An aspartate, set in a short loop just beyond a tryptophan, is the most distinctive residue of this site on a BrnT family toxin from Alphaproteobacteria. The binder is an antibody Fv. All structures and outcomes here come from computed predictions, and no affinity is measured.

Target: MAFGDRIFEDDDHLLIPSIREVDGEERFKVVGIVEEKLFTGVFVWRGDLPRFISVRRSNKGEERTYRTAG

Starting binder: VH: EVQLVQSGAEVKKPGASVKVSCKASGYNITNYFTYWVRQAPGQGLEWIGEIIYSLRKINFNEKFKSRATLTVDTSTSTAYLELSSLRSEDTAVYYCARLMFGTYWGQGTLVTVSS VL: DIQMTQSPSSLSASVGDRVTITCKASQNVYSLLAWFQQKPGKAPKGLIYSASTLQSGVPSRFSGSGSGTDFTLTISSLQPEDFATYYCQQGDYRPFTFGQGTKVEIK

Predicted complex (target, then binder):
């Protein structure tokens, strides 16, 4: 299982709609806790499965959005 | 535990509409595709469409696009399929499902269309 | 639409047999192929996704292989609870489509 897939295992993960396209593909973010730390995965859909472009620690804005989402 | 619980069986006349509910528990329904699939008696499975609420995406099988409506009520964690202008060929068991990261199916809802 | 053709349509087998079911897509679906089991009166149950990934809680006697257009589900040693109908589904191109099913019956 890719590390990004583990972000979806957070029952409270947050999906963020794409704000830009790169290489003609719409991009999305998933924000969630993995091993007690907040991560953001950037992905594109392949069918209905995520294919991750990058996975990184969440920035402060993403953290704020995650904590106020509900 | 992830569960999908559907509304009960329906009997409808041709030309009517039906609205099938699918209540999700154990996960945030808005963050996953909810799939709708049907199975006519003695037949295989047919994909109707899907919705992922948080991303405002709805995709339909073109066969159903003019008659089907997919919605989610976030306050009750419930997805809905509404199918209008029913015909006898619409008699089937209708399933909701989540196929992302594990497969979770509702128990099915029999819709019978007869005069 | 992508046509999914399963072979055989039905088969008879005994407990302990190795069972092989194939699924052919009318065009490349890469590895976006799932396998489901369905018993009469029950909802489908997922077995395999992404062509070869075993779902959690599914016995290791089930395996999937293939990519592109040709896919195989194998049951290495058939058990009494495995008598069911099996479906493949492509998840690459909408509308997502299913094979016609393969009924596995007791011999």
């Amino acid at each position: 299982m890719a590390f990004g897939d583990r972000i979806f295992e957070d029952d409270d993960h947050l999906l963020i709609p794409s704000i830009r396209e790169v290489d003609g593909e719409e991009r999305f973010k998933v924000v969630g806790i993995v091993e007690e730390k907040l991560f953001t995965g950037v992905f594109v859909w392949r069918g209905d499965l995520p294919r991750f472009i990058s996975v990184r620690r969440s920035n402060k804005g993403e953290e704020r959005t995650y904590r106020t989402a509900g | 535990e992830v569960q999908l619980v559907q509304s009960g069986a329906e009997v409808k006349k041709p030309g009517a509409s039906v609205k099938v509910s699918c209540k999700a528990s154990g996960y945030n329904i808005t963050n996953y595709f909810t799939y709708w699939v049907r199975q006519a008696p003695g037949q295989g499975l047919e994909w109707i469409g899907e919705i992922i609420y948080s991303l405002r995406k709805i995709n339909f099988n073109e066969k159903f696009k003019s008659r089907a409506t997919l919605t989610v009520d976030t306050s009750t964690s419930t997805a809905y399929l509404e199918l209008s202008s029913l015909r006898s060929e619409d008699t089937a068991v209708y399933y909701c499902a989540r196929l992302m990261f594990g497969t979770y199916w509702g128990q099915g809802t029999l819709v019978t269309v007869s005069s | 639409d992508i046509q999914m053709t399963q072979s055989p349509s039905s088969l008879s087998a005994s407990v302990g047999d190795r069972v092989t079911i194939t699924c052919k897509a009318s065009q490349n679906v890469y590895s976006l192929l799932a396998w489901f089991q369905q018993k009469p009166g029950k909802a489908p149950k997922g077995l395999i996704y992404s062509a070869s990934t075993l779902q959690s809680g599914v016995p290791s006697r089930f395996s999937g292989s293939g990519s592109g257009t040709d896919f195989t589900l194998t049951i290495s040693s058939l058990q009494p609870e495995d008598f069911a109908t099996y479906y493949c589904q492509q998840g690459d191109y909408r509308p997502f489509t299913f094979g016609q099913g393969t009924k596995v019956e007791i011999k």

Numbering is sequential along each chain. The prefixes H: and L: mark the binder's heavy and light chains, and residues without one belong to the target. The aspartate is D48, in the loop after W45 and R46. The site also includes a strand from L14 to P17, nearby F28, and helical D5 and F8. Each mutant is built on the running best and compared with it.

## Mutant 1: H:N31Y, H:Y35S, H:S54K

In CDR-H1, H:N31 hydrogen-bonds to the H13 backbone and H:Y35 to D48, while H:S54 in CDR-H2 grazes L15 and P17. For this binder, the three swaps are predicted to hinder binding severely. No reliable complex emerges, and the damage cannot be assigned to one swap.

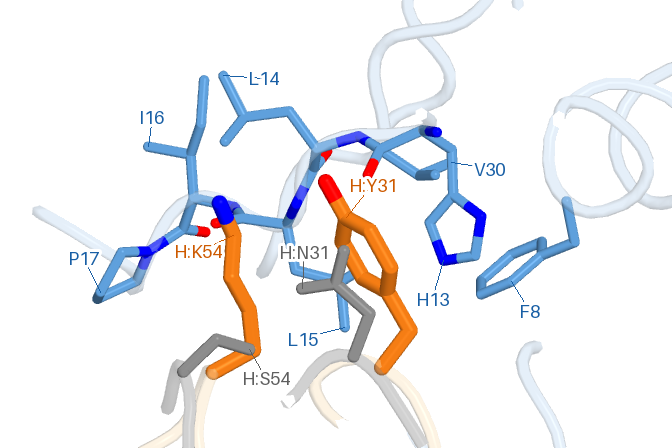
H:N31Y and H:S54K are overlaid on the earlier pose near H13, L15 and P17, with old side chains gray, new ones orange and target residues blue. In every panel, a dashed line is a polar contact in that particular model; some don't hold up in repeat predictions, and the text doesn't count them.

## Mutant 2: H:F33K

H:F33 in CDR-H1 rests against W45 and D48. Given lysine here, the model would expect greatly diminished binding. The binder finds no dependable placement. A thin, flexible side chain may be a poor substitute for a flat surface against tryptophan, even with an acid nearby.

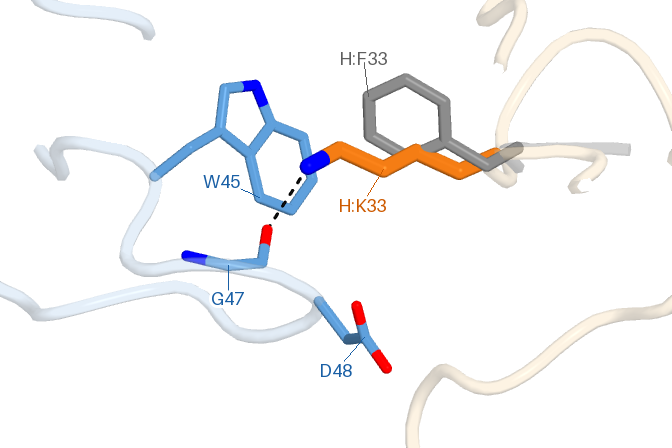
H:F33K is shown with W45, G47 and D48.

## Mutant 3: H:L99R, L:L32N, L:D92E

H:L99 in CDR-H3 has no stable target contact, L:L32 in CDR-L1 lies against R46 and L49, and L:D92 in CDR-L3 brushes G47. Probably, these swaps leave the binder holding the target more tightly, and all three enter the running best.

H:R99 forms a salt bridge with D48, L:N32 hydrogen-bonds to it, and L:E92 reaches R46. The L:G91 backbone also bonds to that of D48. The aspartate loses its salt bridge with L:R94 but escapes the like charge of H:E50. Better polar pairing around D48 plausibly explains the gain, though no swap is isolated.

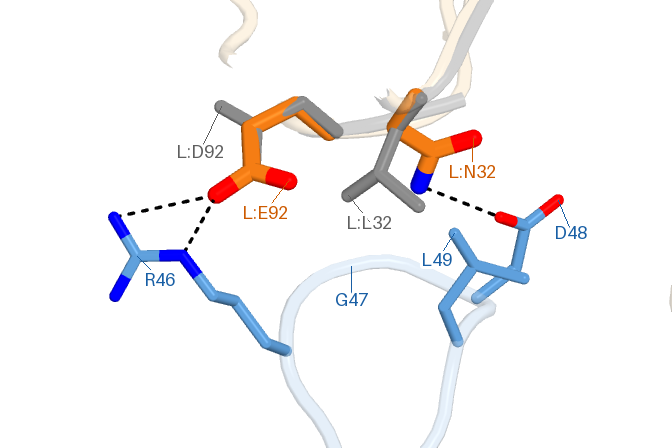
L:L32N and L:D92E are shown beside R46, G47, D48 and L49, with the old binder laid onto the new pose.

## Mutant 4: H:N31L

Consider leucine in place of H:N31, which now touches L14 and hydrogen-bonds with H13 and the L15 backbone. The swap is predicted to hurt binding. H:L31 merely leans on H13. Leucine is similar in size but lacks the amide, which probably suits this stretch of target backbone.

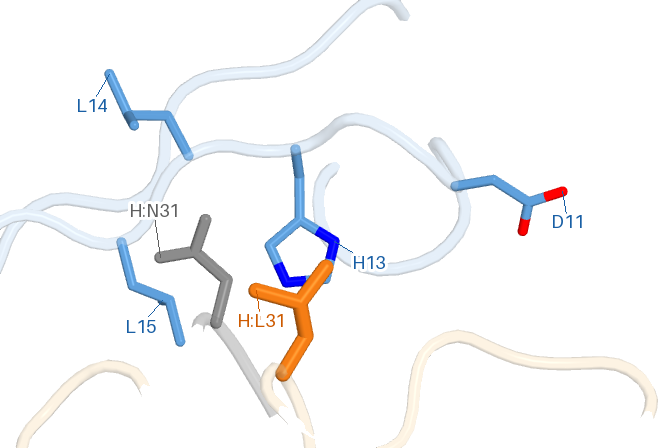
H:N31L is shown with D11, H13, L14 and L15.

## Mutant 5: H:Y35F

H:Y35 touches D48 and hydrogen-bonds to it. In the presence of phenylalanine, modelled binding appears enhanced, and the swap is carried forward. The ring still meets D48, but the hydrogen bond is gone. The contacts do not explain the gain, although H:R99 and L:N32 may make the hydroxyl dispensable.

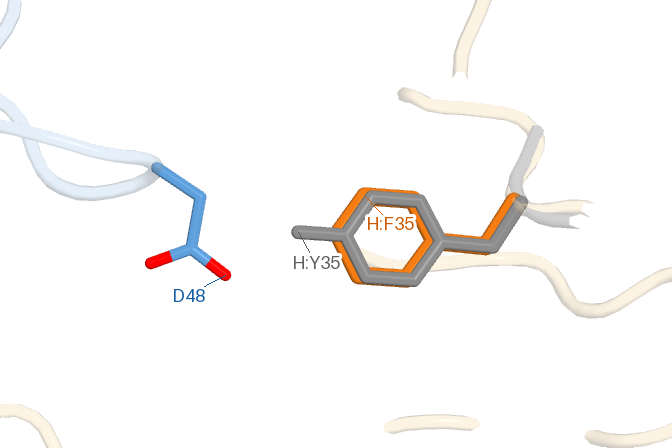
H:Y35F is shown beside D48.

## Mutant 6: H:F33R

H:F33 still lies against W45 and D48. For this binder, arginine is predicted to help binding, and it joins the running best. H:R33 keeps both contacts and adds a hydrogen bond to the D48 backbone. Nearby, H:I52 shifts from L15 to W45, and H:F35 leaves D48. Unlike lysine, arginine ends in a flat group, which may let it replace a ring while donating a hydrogen bond.

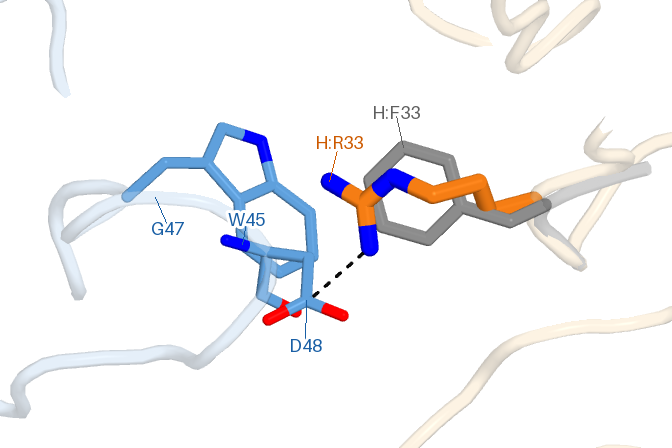
H:F33R is shown with W45, G47 and D48.

## Mutant 7: H:Y32H, H:R99K, L:F96K

H:Y32 in CDR-H1 bonds to the D11 backbone and touches H13. H:R99 pairs with D48, and L:F96 in CDR-L3 covers G47 and D48. Given these swaps, the model would expect sharply diminished binding. No credible pose remains. Two lysines may fit poorly around the D48 loop despite their charge, but the effects cannot be separated.

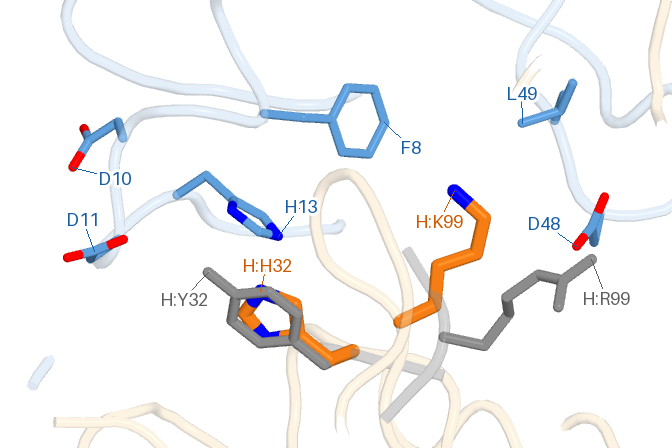
H:R99K and H:Y32H are overlaid on the earlier pose near D11, H13, D48 and L49.

## Mutant 8: H:L55W

H:L55 in CDR-H2 nestles among L15, I16, P17, F28 and W45. Tryptophan probably leaves the binder holding the target far less tightly. H:W55 reaches only L15 and W45, H:R33 loses W45, and the CDR-H1 hydrogen bonds rearrange. The indole is likely too bulky for a hydrophobic recess that leucine fits.

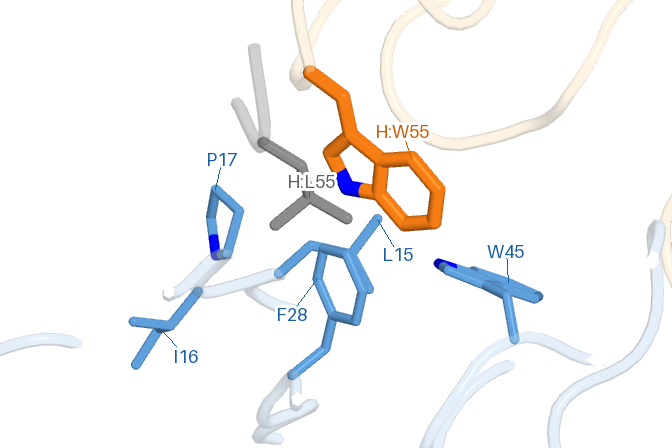
H:L55W is shown with L15, I16, P17, F28 and W45.

## Mutant 9: H:Y32T, L:G91Y, L:E92Y

Next come swaps at H:Y32, which meets D11 and H13, at L:G91, which pairs backbone to backbone with D48, and at L:E92, here in a salt bridge with R46. Together they are predicted to hurt binding badly. The complex cannot be modelled with confidence. Two new rings in CDR-L3 could crowd the D48 loop, though none of the swaps is tested alone.

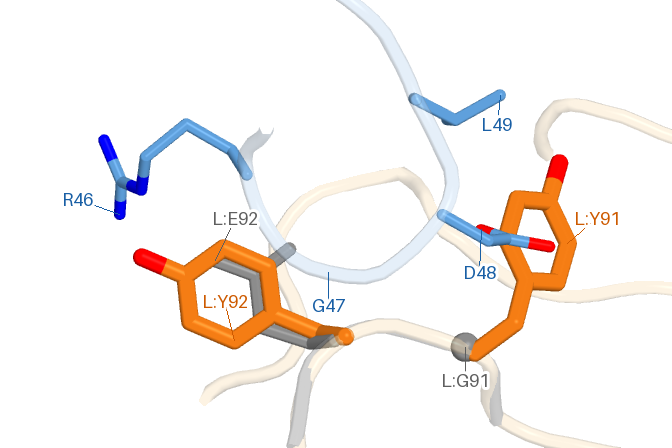
L:G91Y and L:E92Y are overlaid on the earlier pose near R46, G47, D48 and L49.

## Mutant 10: H:Y32R, L:Y49L, L:R94K

H:Y32 contacts D11 and H13, framework residue L:Y49 skims M1, and L:R94 in CDR-L3 bonds to the G47 backbone. With these swaps, predicted binding appears much diminished.

H:R32 gains a salt bridge with D11 and a bond to the F8 backbone, but neither new light-chain residue holds a contact. H:R33 also loses its bond to D48. Weaker anchoring of that loop may outweigh the new salt bridge.

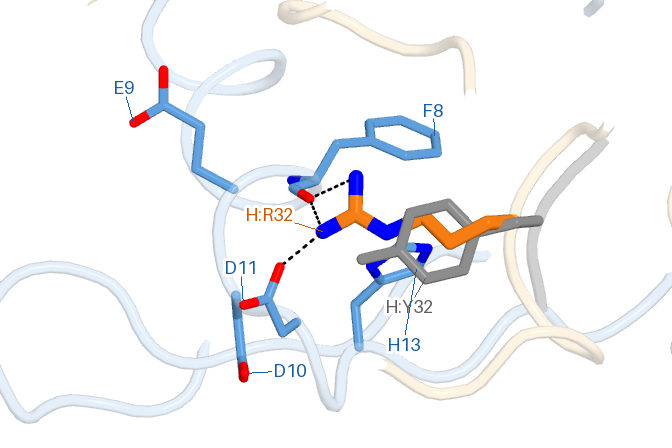
H:Y32R is shown with F8, D10, D11 and H13.

## Mutant 11: H:Y32S

This swap removes the ring that touches H13 and the hydroxyl's reach toward the D11 backbone. For this binder, it is predicted to be roughly binding-neutral, and tyrosine stays. H:S32 makes no lasting contact, and H:N31 trades L14 and L15 for a bond to the H13 backbone. The tyrosine's contacts therefore seem expendable.

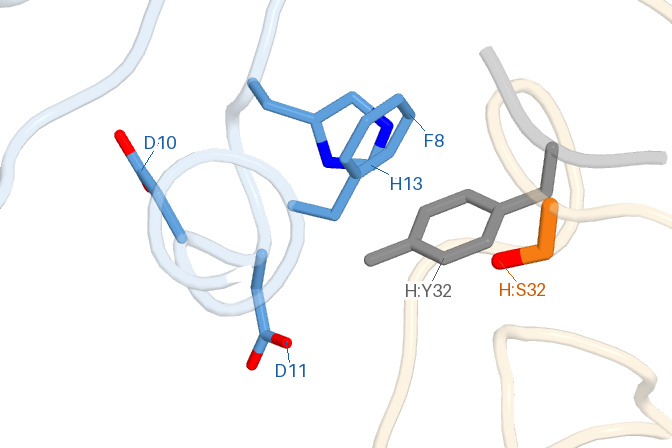
H:Y32S is shown with F8, D10, D11 and H13.

## Mutant 12: L:G91D

L:G91 hydrogen-bonds to D48 through the two backbones. Given aspartate here, the model would expect markedly diminished binding. L:D91 touches G47 and bonds to the D48 backbone, but places its negative charge close to that of D48. H:R33 shifts from D48 to G47. Repulsion and crowding are likely causes, and crowding would also fit the earlier tyrosine mutant.

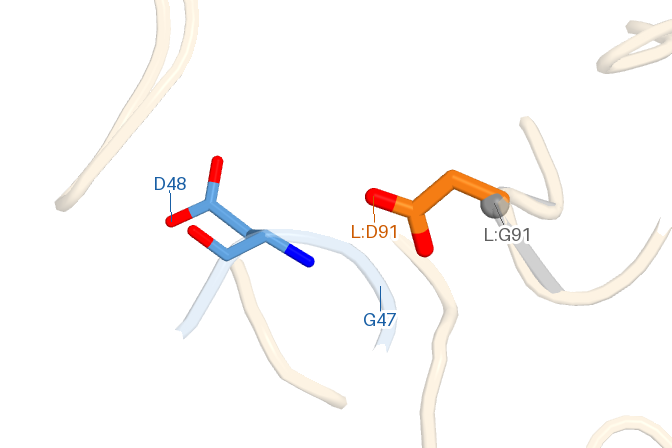
L:G91D is shown beside G47 and D48, with the old binder laid onto the new pose.

## Mutant 13: H:K57Y

H:K57 in CDR-H2 forms a salt bridge with E26 and touches F28. Tyrosine probably leaves the binder holding the target more tightly, and it enters the running best. H:Y57 gives up E26 and lies against both F28 and W45. Covering these aromatic residues appears to be worth more than the ion pair.

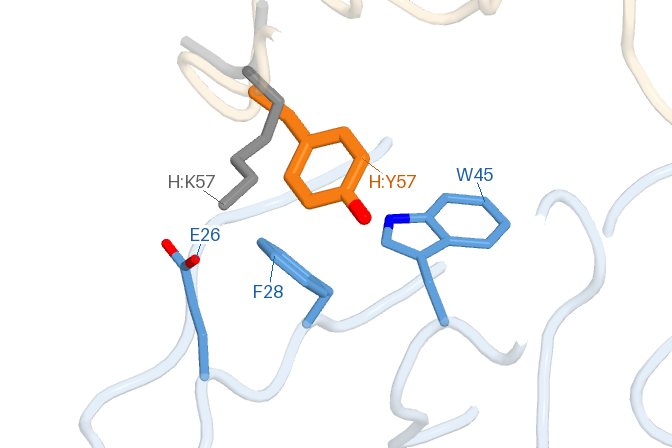
H:K57Y is shown with E26, F28 and W45.

## Mutant 14: H:R99Y

Consider tyrosine in place of H:R99, the salt-bridge partner of D48. It is predicted to hurt binding greatly. H:Y99 touches D48 without balancing its charge, and both L:N32 and L:G91 lose their hydrogen bonds to it. The arginine probably helps organize the whole polar network around the aspartate.

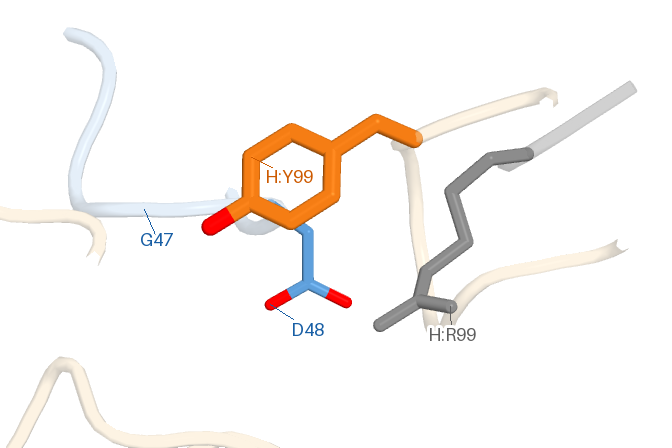
H:R99Y is shown with G47 and D48.

## Mutant 15: H:R33Y

H:R33 lies against W45 and D48 and bonds to the D48 backbone. In the presence of tyrosine, modelled binding appears diminished. H:Y33 preserves the packing but not the hydrogen bond. That loss may contribute, or the hydroxyl may be awkward to accommodate.

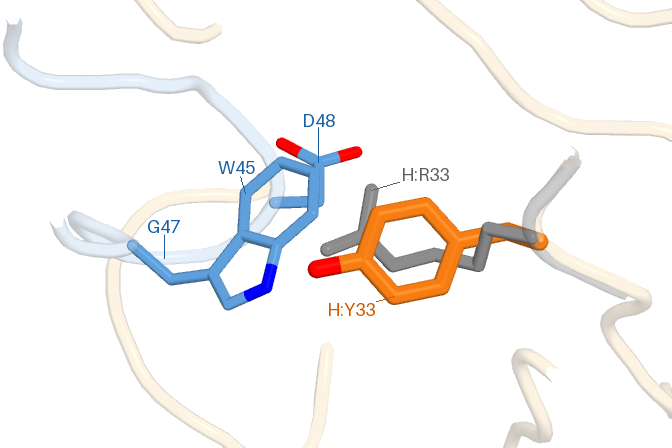
H:R33Y is shown with W45, G47 and D48.

## Mutant 16: H:R33F

This swap restores the original residue where H:R33 meets W45 and the D48 backbone. For this binder, it is predicted to be about binding-neutral, and arginine stays.

H:F33 packs much as tyrosine does, while H:F35 regains D48 and H:N31 gains a bond to the H13 backbone. The missing D48 hydrogen bond thus cannot by itself explain the tyrosine result. Arginine's earlier advantage may depend on context, since H:Y57 now also covers W45.

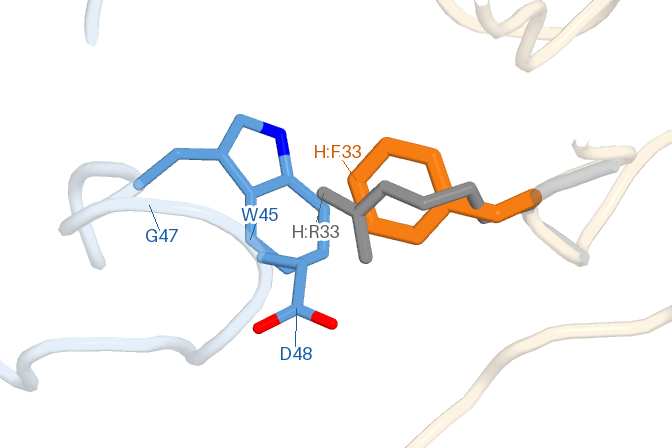
H:R33F is shown with W45, G47 and D48.

## Mutant 17: H:N31E, H:M100Y, L:G91R

H:N31 contacts H13, L14 and L15, H:M100 in CDR-H3 rests on F8, and L:G91 bonds to the D48 backbone. Given these swaps, the model would expect far weaker binding. No trustworthy pose results. The outcome agrees with earlier losses on replacing H:N31 or L:G91, and says little about H:M100 alone.

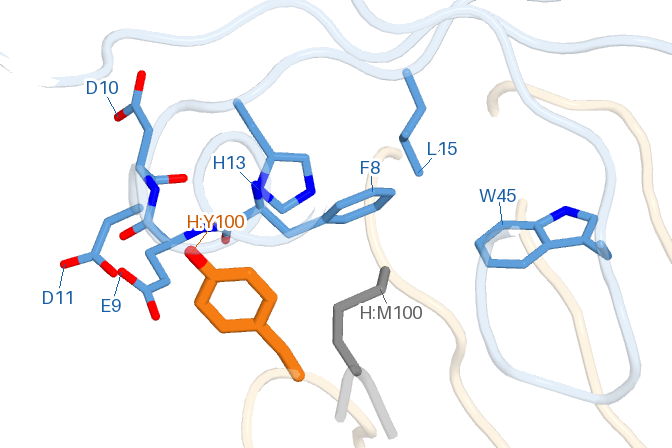
H:M100Y is overlaid on the earlier pose near F8, D11, H13 and W45.

## Final design and site preferences

The best design is mutant 13, which carries H:F33R, H:Y35F, H:K57Y, H:L99R, L:L32N and L:D92E. Its interface is modelled with confidence, and it is predicted to bind far better than the starting binder.

Final binder: VH: EVQLVQSGAEVKKPGASVKVSCKASGYNITNYRTFWVRQAPGQGLEWIGEIIYSLRYINFNEKFKSRATLTVDTSTSTAYLELSSLRSEDTAVYYCARRMFGTYWGQGTLVTVSS VL: DIQMTQSPSSLSASVGDRVTITCKASQNVYSNLAWFQQKPGKAPKGLIYSASTLQSGVPSRFSGSGSGTDFTLTISSLQPEDFATYYCQQGEYRPFTFGQGTKVEIK

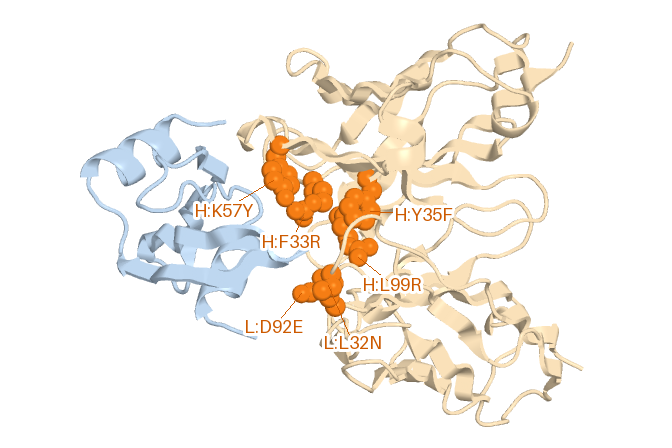
The final complex shows the target in pale blue and the binder in pale orange, with side chains that differ from the start as orange spheres.

The predictions favor a binder that encloses D48 with a positive charge and hydrogen bonds. Arginine at H:99 supplies the charge, and glycine at L:91 allows close backbone pairing. L:N32, L:R94 and L:F96 complete the grip on the loop, though their separate contributions are untested.

On the hydrophobic face, the predictions favor a compact leucine at H:55 and an aromatic ring at H:57, across F28 and W45. H:33 suits arginine or phenylalanine, and H:35 prefers phenylalanine to tyrosine. Asparagine at H:31 serves the backbone from H13 to L15, whereas H:32 tolerates serine. H:M100 and H:F101 cover F8, but neither is varied alone.

The predictions disfavor an acid beside D48, a side chain at L:91, tyrosine at H:99, extra bulk at H:55, leucine at H:31, and lysine or tyrosine at H:33.